Client: Which surface of the target, a Hint domain-containing protein, does this 65-residue minibinder cover?

The target sequence is: MKTDEGEKNIEDIEVGDKVLAKDENNPDGELAYKEVTALYRNKRDDIIKLHVGEQIIETTNNHPFWVEGNGWVFADELQVGDKLQKADGSNLTIDKVEFLKLDESVTVYNFTVADFHTYYVTDIGIWVHNTNCTVKYKVLM

The starting binder is: MEITMHVRRLGEYAVYAFTIDGRQYVGYRERGSTEPYEARLLSEVERDADYDPEILAAARALLAQ

This is the structural model for those sequences.
């Protein structure tokens, strides 16, 4: 993740760090560094894997992503062909969505970001919202 | 377990389709809902005269990809 003091791994972000963000209401707005005011680390065994270009994002079902032409969209409502926004203003297209049910839980990360309520994930920055809601579904398998 | 999840937004709904061990499942819910949705066998849904035909068509298109 990009901070005002350089790049940090998502697991190393702390309260008080300033992360690259953009106003949740302004997809064409200016980038700025905004303070992380809360951290959330959870164990999950139900992961969505998003294939976007050469990147793979592992996320949870209700983590919002900005989709060009569609606004904020929960990860479990993303479809192949959706265009995600990068920090440099260009887009990446989702080419595959996978659901993973893991034998062992993994740690997932989220943050509260002051003022803007958004941040960028991965090395090249995919724009996400800091809302964290759980969506459940019944699987008849 | 790892499955390919096919998703399409259809108006106010999200439509889901996937295949496990050769069995095809479909489901839907209102977008933005936190409620679980029910995944049903495609063969059951195809025999259900009360199932929304637009949702069924979207689910079948997803499985044909």
């Amino acid at each position: 993740m990009k901070t005002d003091e350089g790049e940090k791994n998502i697991e190393d972000i702390e309260v008080g760090d300033k992360v690259l963000a953009k106003d949740e209401n302004n997809p064409d707005g200016e980038l700025a560094y905004k303070e992380v005011t809360a951290l959330y680390r959870n164990k999950r065994d139900d992961i969505i894997k998003l294939h976007v270009g050469e990147q793979i994002i592992e996320t949870t079902n209700n983590h919002p992503f900005w989709v060009e032409g569609n606004g904020w969209v929960f990860a479990d409502e993303l479809q192949v062909g959706d265009k995600l926004q990068k920090a440099d203003g260009s887009n990446l297209t989702i080419d595959k969505v996978e659901f993973l049910k893991l034998d062992e839980s993994v740690t997932v990360y989220n943050f509260t970001v002051a003022d803007f309520h958004t941040y960028y994930v991965t090395d090249i920055g995919i724009w996400v919202h800091n809302t964290n809601c759980t969506v459940k579904y019944k699987v008849l398998m | 377990m790892e499955i390919t999840m096919h998703v399409r937004r259809l108006g106010e709904y999200a439509v889901y389709a996937f295949t496990i061990d050769g069995r095809q499942y479909v489901g839907y819910r209102e977008r933005g809902s936190t409620e679980p949705y029910e995944a049903r066998l495609l063969s059951e849904v195809e025999r259900d005269a009360d199932y929304d035909p637009e949702i069924l068509a979207a689910a079948r298109a997803l499985l044909a990809q």

Consultant: It covers an exposed strand and a neighbouring acidic patch. Binder M1, I3 and M5 form backbone hydrogen bonds with target K101, F99 and V97, while binder R9, R29 and R31 form salt bridges with target D82, D76 and E77, respectively. All structures and binding outcomes here are computed predictions, not laboratory measurements. Each mutant is compared with the parent sequence, meaning the best design so far.

Client: How does the binder swap R40K affect the bound state?

Consultant: The bound state is predicted to be stabilised, so K40 is carried forward. Neither side chain at this loop position makes a lasting target contact, and binder Y16 loses its hydrogen bond to the backbone of target D76. The contacts don't explain the gain.

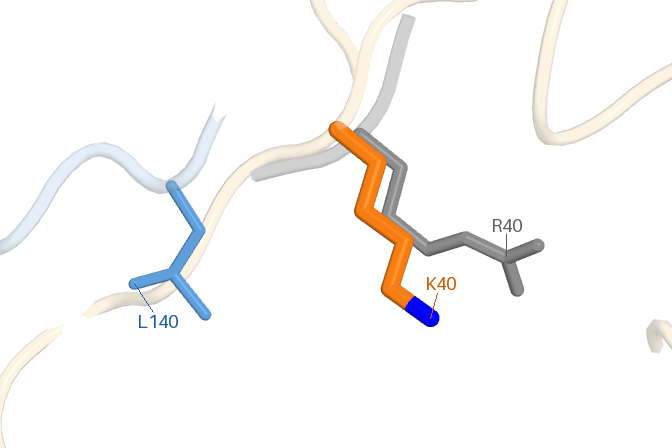
R40K is shown with target L140, with the old side chain gray, the new one orange and the target blue. Here and below, any dashes link polar atoms that lie close in one sampled model; the description keeps to bonds found in a majority of the models.

Client: Does the mutant with R8K and R29Q bind more tightly than the parent sequence?

Consultant: No, predicted binding is far weaker, and both swaps are dropped. Binder R8, on the second strand, only grazes target Q79, whereas R29, on the fourth, pairs with target D76 and E77. The mutant has no reliable placement, plausibly because glutamine lacks the charge those acids attract, though neither swap is isolated.

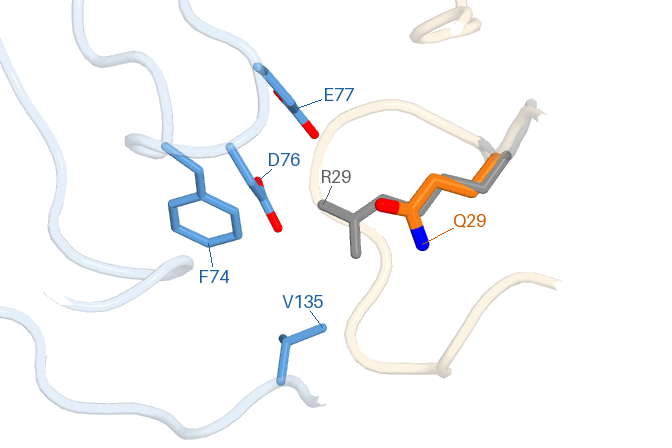
R29Q is overlaid on the parent pose with target F74, D76, E77 and V135.

Client: Is R9V with Y25F deleterious to binding?

Consultant: Yes, severely so in the prediction, and neither is kept. From the second strand, binder R9 forms a salt bridge with target D82, hydrogen-bonds to the E77 backbone and rests against V73 and Q79. Valine has neither its reach nor its charge, and no dependable complex emerges. Binder Y25, on the fourth strand, lacks a steady contact, making R9V the likelier cause.

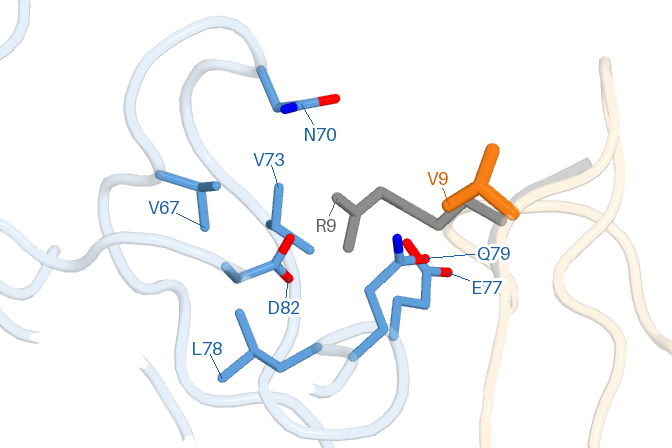
R9V is overlaid on the parent pose with target V73, E77, Q79 and D82.

Client: What do R29L and R31H together do to the bound state?

Consultant: It is predicted to be greatly destabilised, so the parent sequence stands. Binder R29 pairs with target D76 and E77, and binder loop residue R31 also pairs with E77. Leucine is nonpolar and histidine mostly uncharged, so those acids probably lose their partners. The mutant's position on the target is uncertain.

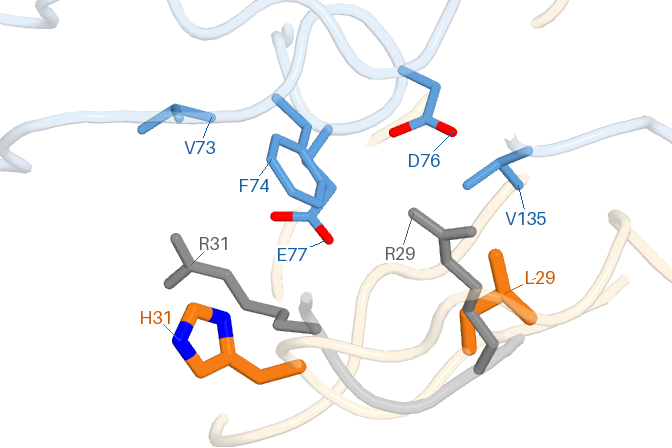
R29L and R31H are overlaid on the parent pose with target F74, D76 and E77.

Client: Does combining R8K with T34I give tighter binding?

Consultant: Yes, modelled binding is much tighter, and both join the parent sequence. Binder K8 brushes target Q79 as arginine does, while loop residue 34 goes from no steady contact to lightly touching target N62. Binder V7 gains packing against target L78 and Q79, and binder Y16 regains its bond to target D76. A subtle reseating may be responsible, but neither swap can take sole credit.

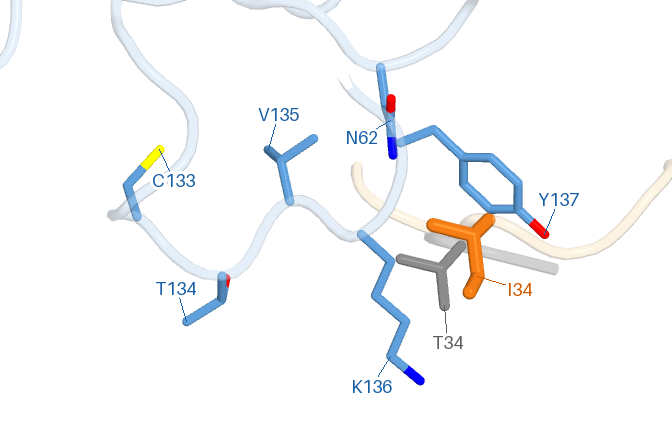
T34I is shown with target N62 and the stretch from C133 to Y137.

Client: Is E30K with R31Y harmful to binding?

Consultant: Yes, it is predicted to be very harmful, and both are discarded. Binder E30, on the fourth strand, only skims target E77, while binder R31 lies against that acid and forms a salt bridge. No trustworthy pose remains. Tyrosine cannot supply the charge, and a lysine next door apparently doesn't compensate.

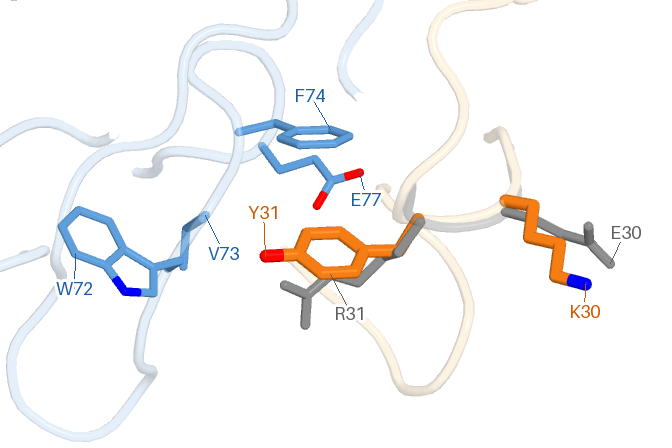
E30K and R31Y are overlaid on the parent pose with target W72, V73, F74 and E77.

Client: How would you characterise the impact of M5W?

Consultant: The computed bound state is strongly destabilised, so the parent sequence is unchanged. Binder M5, in the loop after the first strand, shares a backbone hydrogen bond with target V97 and leans on F99. With tryptophan the placement is unreliable. Its rigid ring may be harder to accommodate than flexible methionine in this particular sequence.

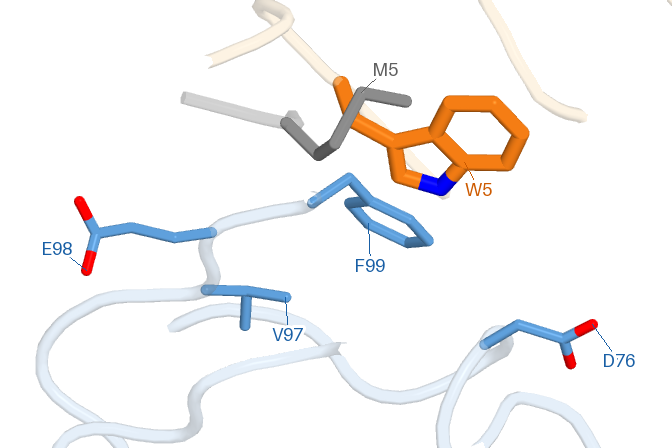
M5W is shown with target D76, V97, E98 and F99.

Client: Does M5W together with E12R bind more tightly than the parent sequence?

Consultant: Yes, it is predicted to bind more tightly, and both are carried forward. Binder W5 keeps the backbone bond, spreads over target V97, E98 and F99, and hydrogen-bonds to the D76 backbone, as its broad ring and NH group allow. Binder Y37 gains packing and a hydrogen bond with target D76, and binder A14 meets target E77. Binder T4 and Y16 lose their respective contacts with target K96 and the D76 backbone.

Binder loop position 12 has no steady target contact before or after, yet E12R is all that separates this mutant from the previous one. Added positive charge might suit the acidic surface, but the contacts don't establish why.

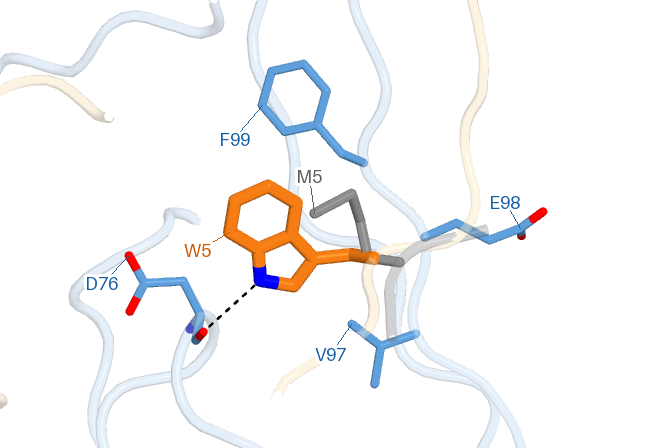
M5W is shown beside target D76 and V97 to F99.

Client: Is E54A deleterious?

Consultant: Yes, markedly so by prediction, and it is set aside. Binder E54 sits in the second helix without a lasting target contact, yet the alanine mutant cannot be placed with confidence. The interface offers no explanation.

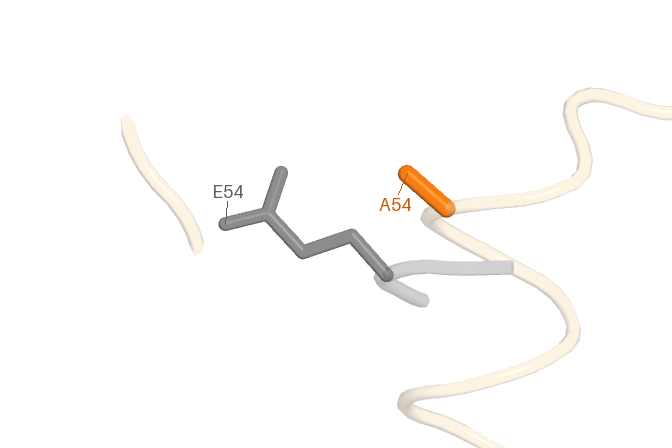
E54A is shown with no target residue near enough to draw.

Client: What does K40R do to the bound state?

Consultant: It is predicted to be heavily destabilised, so K40 stays. This loop lysine has no persistent target contact, but restoring arginine leaves the pose uncertain. That agrees with the earlier preference for lysine, still without a visible cause.

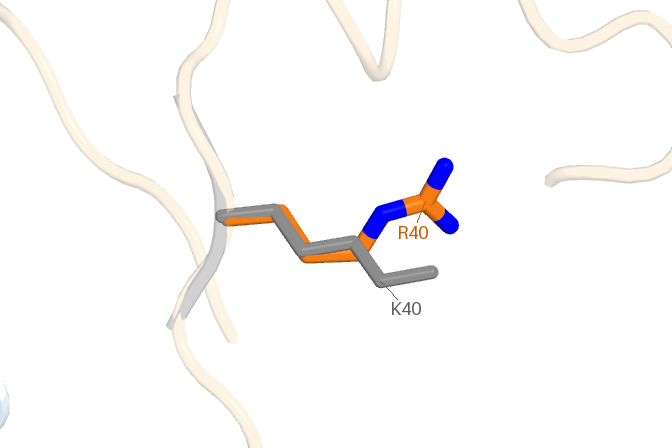
K40R is overlaid on the parent pose, with no target residue close enough to draw.

Client: Does A39Y with E54A tighten binding?

Consultant: No, expected binding is essentially unchanged, and neither is adopted. Binder loop position 39 and helix position 54 have no steady target contact either way, and binder M1 loses its packing against target K101. Tyrosine seems to offset the cost of E54A, though the contacts don't show how.

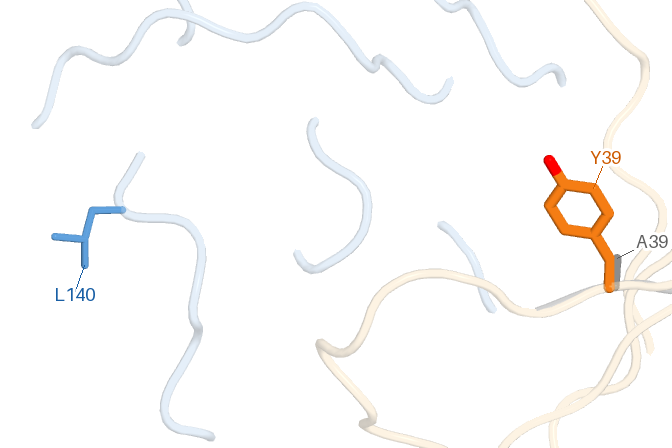
A39Y is shown with target L140.

Client: Are R29H and Y37V together detrimental?

Consultant: Yes, the predicted loss is large, and both are rejected. Target D76 receives a salt bridge from binder R29, plus a hydrogen bond and packing from binder loop residue Y37. Histidine is shorter than arginine and usually neutral, and valine has no hydroxyl. Losing both partners of that acid could explain why no convincing pose appears.

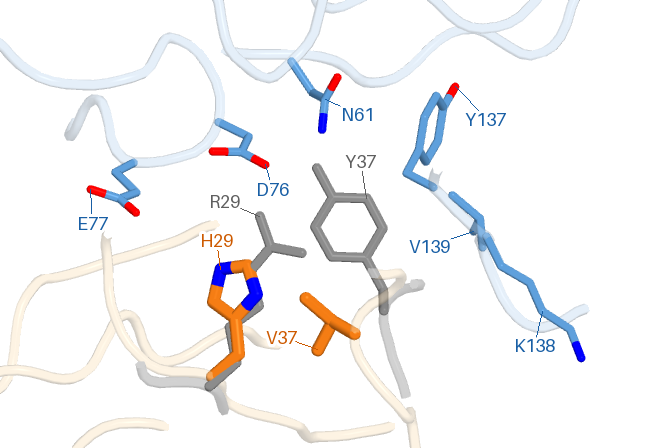
R29H and Y37V are overlaid on the parent pose with target N61, D76, E77 and K138.

Client: How does K40R combined with E54A affect the bound state?

Consultant: The modelled complex is sharply destabilised, and the parent sequence stays. Neither binder residue has a steady target contact to lose, yet the placement becomes doubtful, as it does with each swap alone.

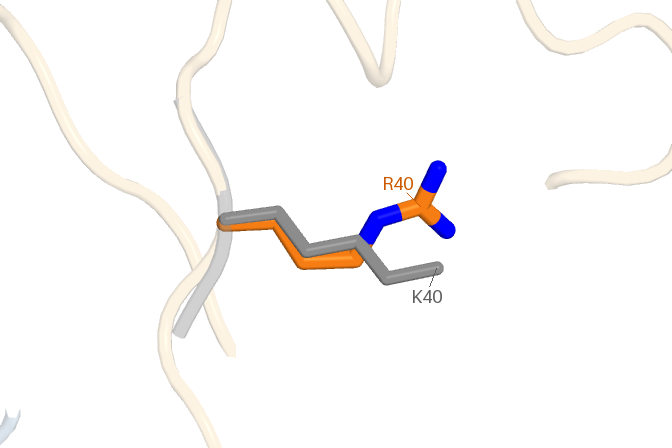
K40R is laid onto the parent pose, with no target residue within drawing range.

Client: Does the mutant with R29K and Y37F bind more tightly?

Consultant: No, predicted binding is weaker, so neither is retained. Binder K29 keeps the salt bridge to target D76 and adds one, with packing, to E77. Binder F37, lacking tyrosine's hydroxyl, loses hold of target D76, and binder W5 loses its bond to that residue's backbone, although binder Y16 gains contacts there. Keeping the positive charge may preserve the pose while the missing hydroxyl costs affinity, but the two effects aren't separated.

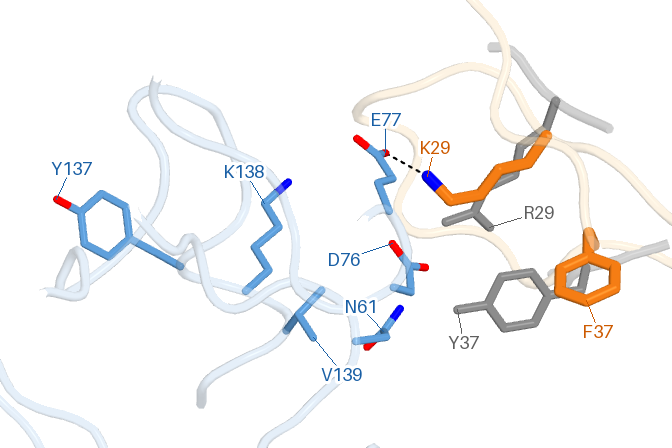
R29K and Y37F are shown with target N61, D76, E77 and K138.

Client: Is E38D harmful to binding?

Consultant: Yes, the computed penalty is large, and E38 stays. The swap shortens an acidic binder loop residue by one carbon, and neither form steadily touches the target. Binder M1 loses its packing against target K101, which hardly explains so large a drop.

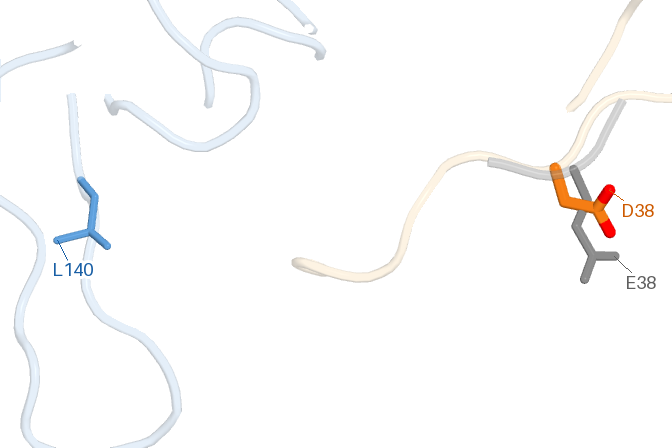
E38D is shown with target L140.

Client: What is the impact of I20Y with A39V on the bound state?

Consultant: It is predicted to be far less stable, and both are dropped. Neither binder I20, on the third strand, nor loop residue A39 holds the target, yet the mutant has no reliable pose. Larger side chains might disturb the binder's own fold, but the contacts don't settle it.

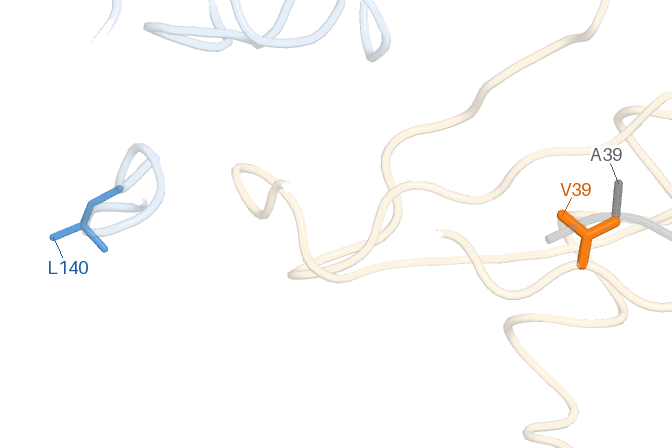
A39V is shown with target L140.

Client: Which design is best overall?

Consultant: The one carrying M5W, R8K, E12R, T34I and R40K. It is predicted to bind far better than the start, with a confidently modelled interface.

Its sequence is: MEITWHVKRLGRYAVYAFTIDGRQYVGYRERGSIEPYEAKLLSEVERDADYDPEILAAARALLAQ

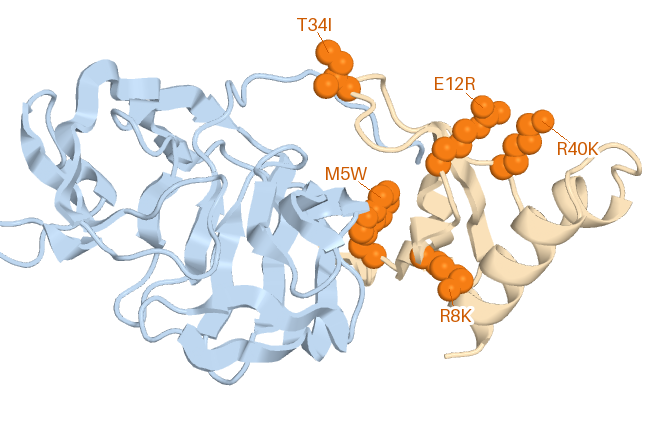
The whole final complex is shown with the target pale blue, the binder pale orange and the side chains that differ from the start as orange spheres.

Client: What does this target want from a binder?

Consultant: The predictions favour backbone pairing from binder positions 1, 3 and 5 along target K101, F99 and V97, with nonpolar side chains covering that strand and binder E2 pairing with target K49. Tryptophan at binder position 5 is favoured only alongside R12.

At the acidic patch, they favour long, positive side chains, with binder R9, R29 and R31 facing target D82, D76 and E77, and a tyrosine at binder position 37 to hydrogen-bond with D76. Avoid neutral replacements for those arginines, since every mutant containing one fares far worse, although each carries two swaps. The predictions also favour keeping binder E38 and K40, and E54 unless A39Y accompanies its change to alanine, so a position without target contacts is not automatically free to change.